The surface this binder covers is a mostly helical patch of an antitoxin VbhA domain-containing protein from Actinomycetota. One target helix presents a row of small side chains and runs into a loop bearing a leucine. The helices beyond it add methionines and aromatic rings, and charged residues line the edges.

The target sequence is: MLIETLSVREAREQLPRMLERFRNGDRTPVGVGSHRKTEAVMVPVEVFDELTAERTRALTQATASVRAEGLTPGADADAIMERWTRGEISTTHMRELIRRLYGVA

The binder, a 91-residue minibinder, starts as: NEEVKEDERKIRRIGEKLDEYEKFVDENKDEMEEPDEPYDIIKWAREFISNFFKASPKDRKKRKRYKEYIIFFFFFLIAKLKKEKEFMKKQ

The two are predicted to dock like this:
Amino acid sequence: MLIETLSVREAREQLPRMLERFRNGDRTPVGVGSHRKTEAVMVPVEVFDELTAERTRALTQATASVRAEGLTPGADADAIMERWTRGEISTTHMRELIRRLYGVA
Amino acid sequence: NEEVKEDERKIRRIGEKLDEYEKFVDENKDEMEEPDEPYDIIKWAREFISNFFKASPKDRKKRKRYKEYIIFFFFFLIAKLKKEKEFMKKQ
Repeated sequence: MLIETLSVREAREQLPRMLERFRNGDRTPVGVGSHRKTEAVMVPVEVFDELTAERTRALTQATASVRAEGLTPGADADAIMERWTRGEISTTHMRELIRRLYGVA
Repeated sequence: NEEVKEDERKIRRIGEKLDEYEKFVDENKDEMEEPDEPYDIIKWAREFISNFFKASPKDRKKRKRYKEYIIFFFFFLIAKLKKEKEFMKKQ
């Protein structure tokens, strides 16, 4: 793994500098974690948008395909898929949410 | 009634499409990034299709719930396969 990783204290101290680097076009990811373990990664918002664009495009095309079959996704399903598209939940978490909503004995 | 028959027709059509998508995965799995995920999605969609037809047509809440779950996984499968098609084009 080639990601520079900062401690929480270092990240707190360096946050203004990192934001300045991002504003100046530096796209290099910066890790944050505890002692030799990266737990989170900071990226410019533009990089995050690029990384999720493929999911957004796939979701748009899938919605069109489903509607072409005369089907409409439910509101709860739409909300869950949008969270998945934005990276807010993992695929595993998404399936668990759906399973809880529709509980099957 | 006509609403029940319409729902059953739609769910059977989804089942037919799952068969088509499974064939697509079978034919392309060696070139896919994550071929096991579409198979898992198809398996669970089929389980809920079975549950839908096992449920009484009079139990409208349970049938509605199964229908929404089926549509969700069908939707998710289509999105996943479009992503895999994009991956395969870049190779």

The structures and the changes in binding are all computed predictions, with nothing measured. Helix 3 of the binder makes most of the contacts, while helix 1 reaches the target's loop around L71 and helix 2 lies near its R95 and V104.

The first step is F76N, on helix 3, where the phenylalanine rests against the target's T91 and M94. The predicted verdict is a loss. The variant cannot be placed on the target with confidence, so there are no new contacts to read, but a small amide is probably a poor substitute for a ring against methionine.

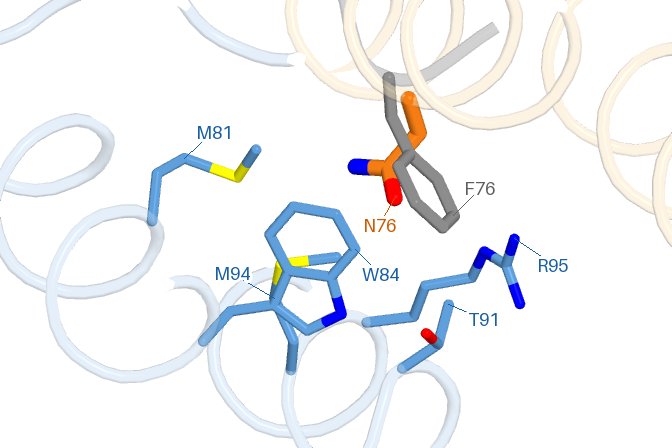
F76N near the target's M81, W84, T91 and M94, with the old side chain in gray, the new one in orange and target residues in blue. Throughout, dashed lines are the polar contacts of just the one model drawn; only those that persist from model to model count as bonds in the text.

Back on the starting design, I78Q replaces an isoleucine lying over the target's A62 and S65. With this swap, the binder is expected to hold the target more loosely. Its position is again uncertain, so I can only infer that these small residues prefer a compact, nonpolar neighbour.

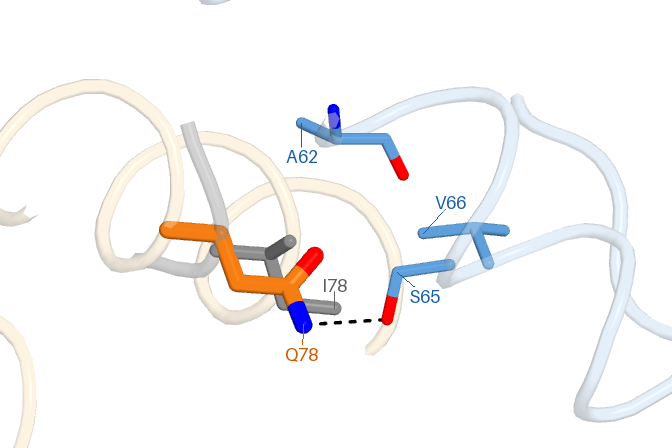
I78Q beside the target's A62, S65 and V66.

F72I trims a helix 3 ring that touches the target's A77, M81, M94 and I98. Once it is introduced, predicted binding is neither tighter nor weaker. The isoleucine keeps only A77, while the binder's E68 gains a hydrogen bond to the backbone of target G74, which may offset the lost packing. F72 stays.

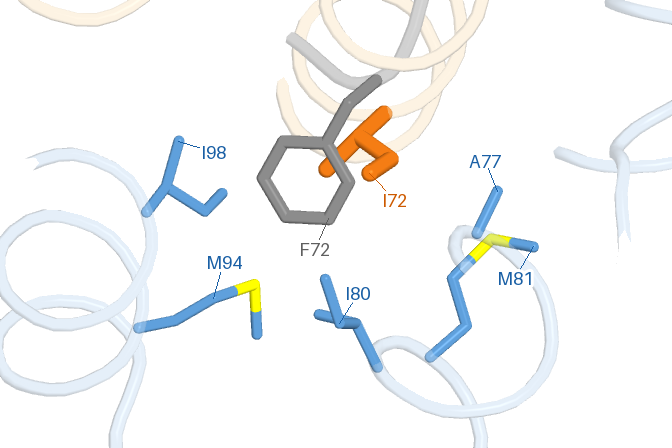
F72I among the target's A77, M81, M94 and I98.

F75Q puts an amide in the middle of helix 3's contact face, where the phenylalanine meets the target's L59, A62, T63, V66 and M81. Carrying it, the binder is predicted to bind far better, and this becomes the best design so far. The glutamine fits against A62, V66, P73 and M81 and forms a hydrogen bond with T63. The likely explanation is that this largely greasy pocket contains a polar partner that a phenyl ring cannot satisfy.

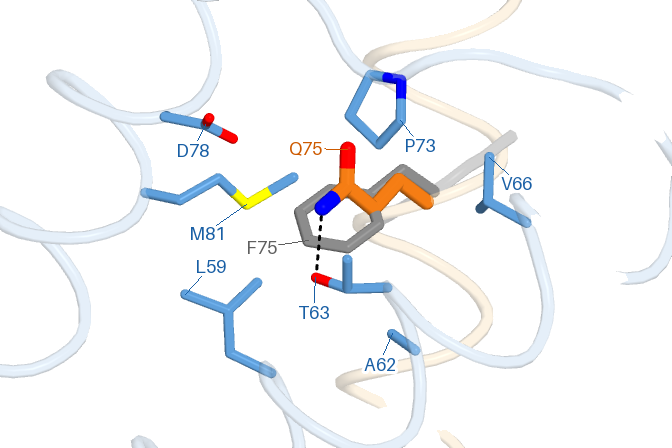
F75Q with the target's L59, A62, T63, V66, P73 and M81.

With Q75 in place, A79G removes a methyl group that sits on the target's A58. The computed verdict is a large loss. Glycine only grazes A58 and A62, and the binder's K82 also loses touch with A58. The methyl probably fills a close gap between the helices, and glycine may also make helix 3 less stable.

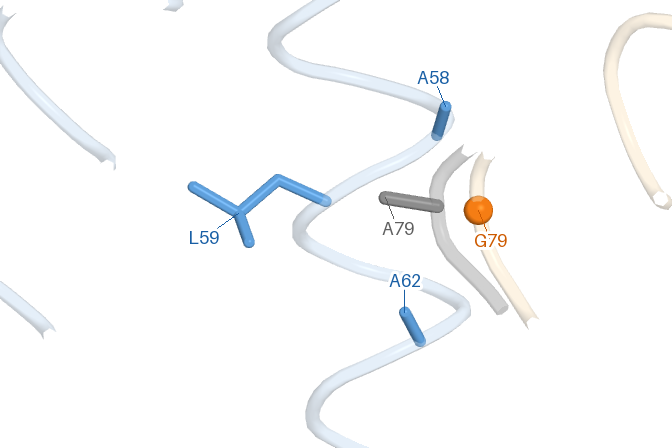
A79G opposite the target's A58, L59 and A62.

A turn further along, K82M changes a lysine that leans on the target's A58 and Q61. In the prediction, this variant binds much like the best design so far, and it is not kept. Methionine touches the same residues, which suggests that the lysine's carbon chain matters more here than its charge.

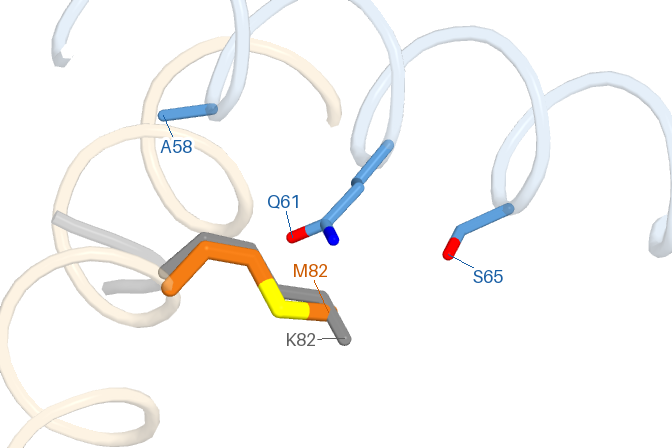
K82M beside the target's A58, Q61 and S65.

Over on helix 2, E37T replaces a glutamate that touches the target's T91 and forms a hydrogen bond with it. With threonine in, modelled binding is essentially unchanged, so E37 stays. The new side chain contacts T91 and R95 and makes its hydrogen bond to R95, while the binder's D40 gains a salt bridge to that arginine. One polar arrangement seems to stand in for another.

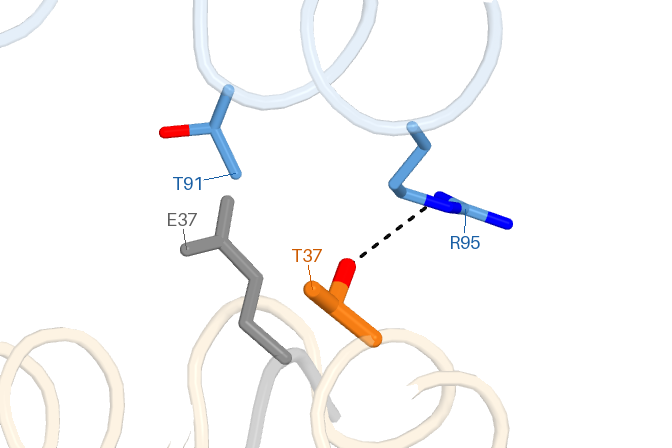
E37T near the target's T91 and R95.

W44E, also on helix 2, exchanges a tryptophan lying against the target's T91 and R95 for an acid. The binder carrying it is predicted to bind far better, and E44 joins Q75 in the best design so far. The contacts do not readily explain so large a gain: the glutamate hardly reaches R95, although the binder's F74 now meets the target's V66 and E69. A negative charge may suit the neighbourhood of R95 and R99, or losing the bulky ring may let the binder settle better.

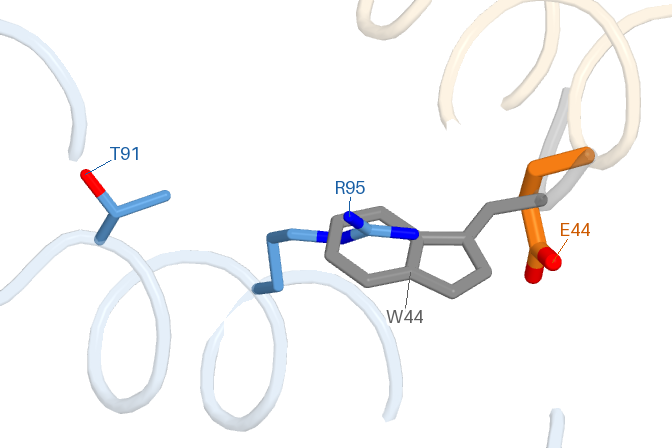
W44E with the target's T91 and R95.

I78M returns to the isoleucine over the target's A62 and S65, now with a longer, unbranched replacement. The prediction comes out as a loss. Methionine keeps both contacts and adds V66, but the binder's F74 loses V66 and E69, and its R65 loses a hydrogen bond to the backbone of target Y102. Since glutamine also fares worse, isoleucine's compact, branched shape may count for more than hydrophobicity alone.

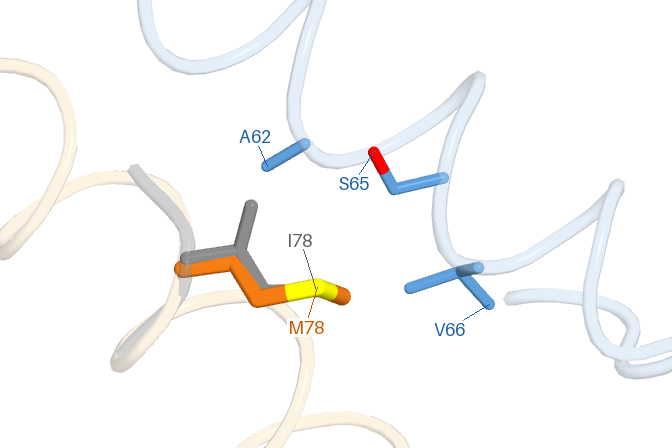
I78M against the target's A62, S65 and V66.

E68Q takes the charge off a helix 3 residue that rests on the target's Y102. For this swap, expected binding is about that of the best design so far, and E68 remains. Glutamine keeps Y102 and adds a hydrogen bond to the backbone of target G74. Apparently neither the charge nor the extra bond counts for much.

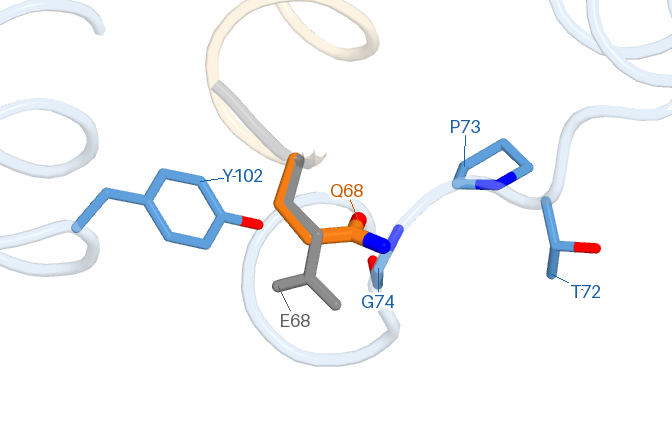
E68Q near the target's P73, G74 and Y102.

A79W puts the largest side chain where alanine meets the target's A58. Once it is in, the design becomes a weaker binder in the prediction. Tryptophan reaches R55, A58, L59 and W84, yet the binder's Q75 and F76 both lose the target's M81. The ring plausibly props the helices apart, and together with the glycine result this points to a space about the size of a methyl group.

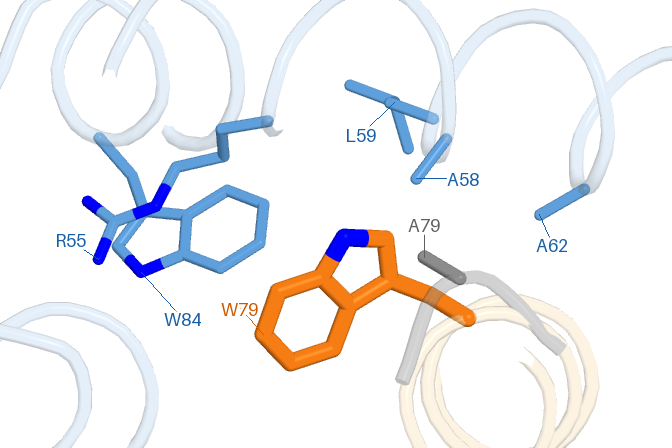
A79W among the target's R55, A58, L59 and W84.

I71V shortens by one carbon a helix 3 isoleucine that touches L71 in the target's loop. Here the modelled verdict is a loss. Valine still reaches that leucine, but the binder's F74 no longer does, so the full isoleucine may help organize the hydrophobic cluster around it.

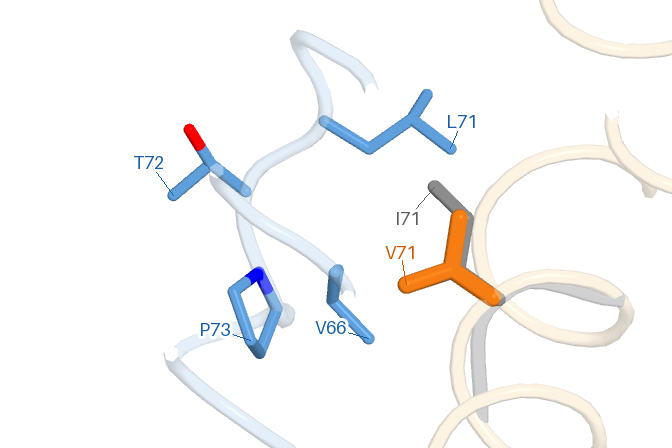
I71V beside the target's V66, L71, T72 and P73.

F48G strips helix 2 of a ring that contacts the target's V104. The variant is predicted to hold the target about as well as the best design so far, and it is not carried forward. Glycine makes no lasting contact, but the binder's Y66 picks up V104, perhaps covering for the missing ring.

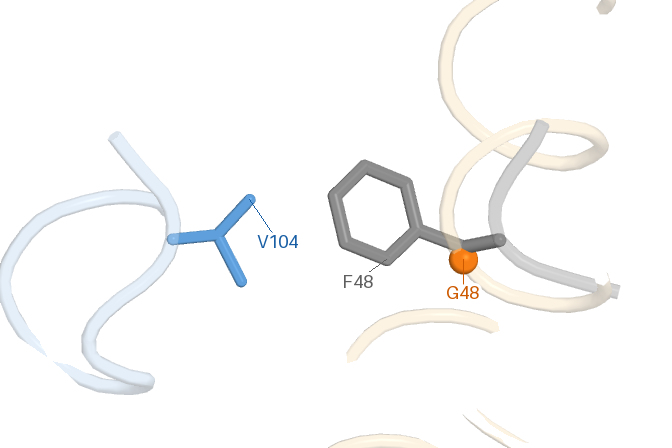
F48G near the target's V104.

F74Y adds a hydroxyl to the helix 3 ring lying across the target's V66, E69 and L71. With it introduced, computed binding is no tighter and no weaker, so F74 stays. Tyrosine keeps those contacts and forms a hydrogen bond with E69, while the binder's R13 loses its salt bridge to the same glutamate. It looks like an even trade.

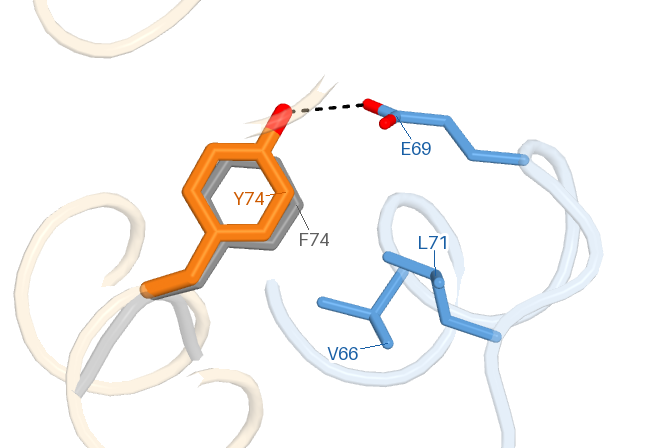
F74Y with the target's V66, E69 and L71.

K82H revisits the helix 3 lysine, which at this point touches only the target's Q61. Carrying histidine, the binder is expected to bind like the best design so far, and the lysine is retained. The ring contacts A58 and Q61, as methionine did, which fits a tolerant position.

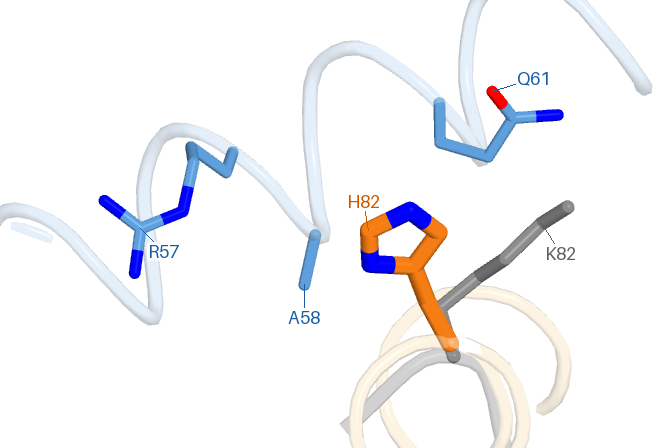
K82H beside the target's R57, A58 and Q61.

Next door, K83L replaces a lysine that lies against the target's E54 and A58, with its positive charge close to that of R55. The predicted verdict is a gain, and the swap is kept. Leucine nestles against E54, R55 and A58, and the binder's K80 now touches the target's W84. The swap probably relieves charge repulsion while offering a nonpolar surface to the carbon stems of the glutamate and arginine.

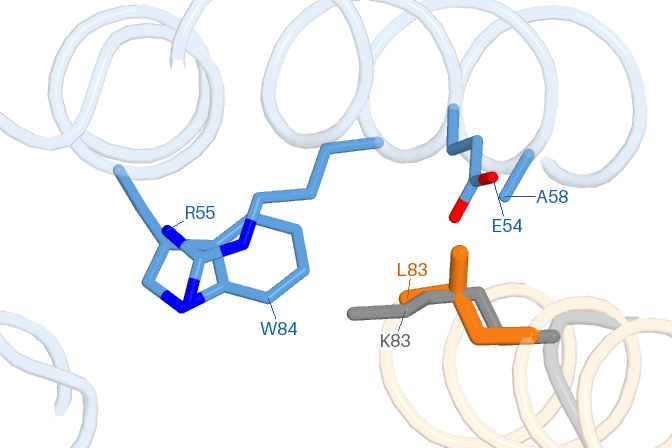
K83L with the target's E54, R55, A58 and W84.

On that background, I71W enlarges the isoleucine that meets the target's L71. With this swap, the binder is predicted to hold the target far more loosely. Tryptophan touches L71 and T72, but the binder's F74 loses E69 and L71, and its K10 no longer lies against G70. As with valine, a change of shape here seems to disturb the neighbours' fit around the loop.

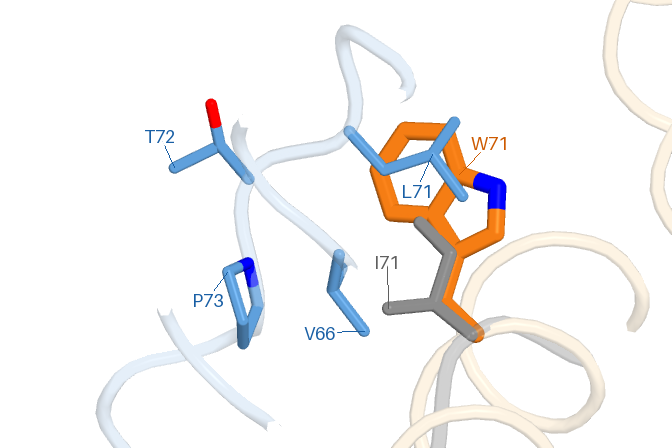
I71W against the target's V66, L71, T72 and P73.

The best design overall carries F75Q, W44E and K83L. It is predicted to bind far better than the start, with a confidently modelled interface, and its sequence is: NEEVKEDERKIRRIGEKLDEYEKFVDENKDEMEEPDEPYDIIKEAREFISNFFKASPKDRKKRKRYKEYIIFFFQFLIAKLKLEKEFMKKQ

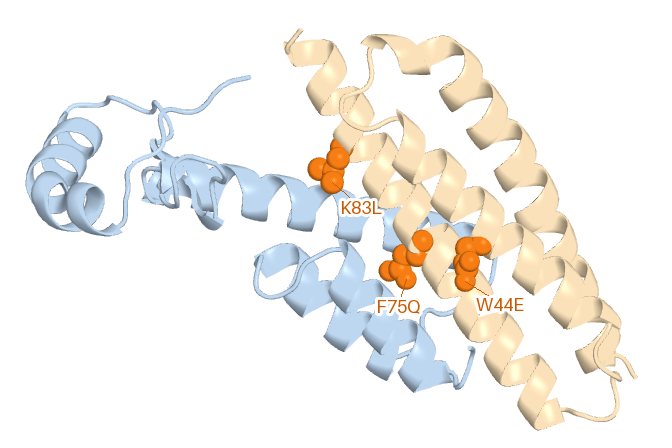
The whole final complex, with the target in pale blue, the binder in pale orange and the side chains that differ from the start as orange spheres.

What the predictions favor against this target is a closely fitted, mostly nonpolar helix 3 with a glutamine at position 75 to form a hydrogen bond with the target's T63. Around it they prefer the binder's F76 against W84, T91 and M94, its branched I78 over A62 and S65, and its small A79 against A58. At the target's loop, they favor isoleucine at binder position 71, with an aromatic ring at 74 sharing the contact with L71. Toward the edges, they favor leucine over lysine at 83, beside the target's R55, and glutamate over tryptophan at 44, near its R95. Binder positions 37, 48, 68, 72 and 82 tolerate the swaps tried.

The predictions argue against asparagine at 76, longer flexible chains at 78, and either shrinking or enlarging the side chain at 71 or 79. Extra contacts alone are a poor guide: the tryptophans at 71 and 79 and the methionine at 78 each touch more of the target, yet their neighbours lose contacts and predicted binding falls.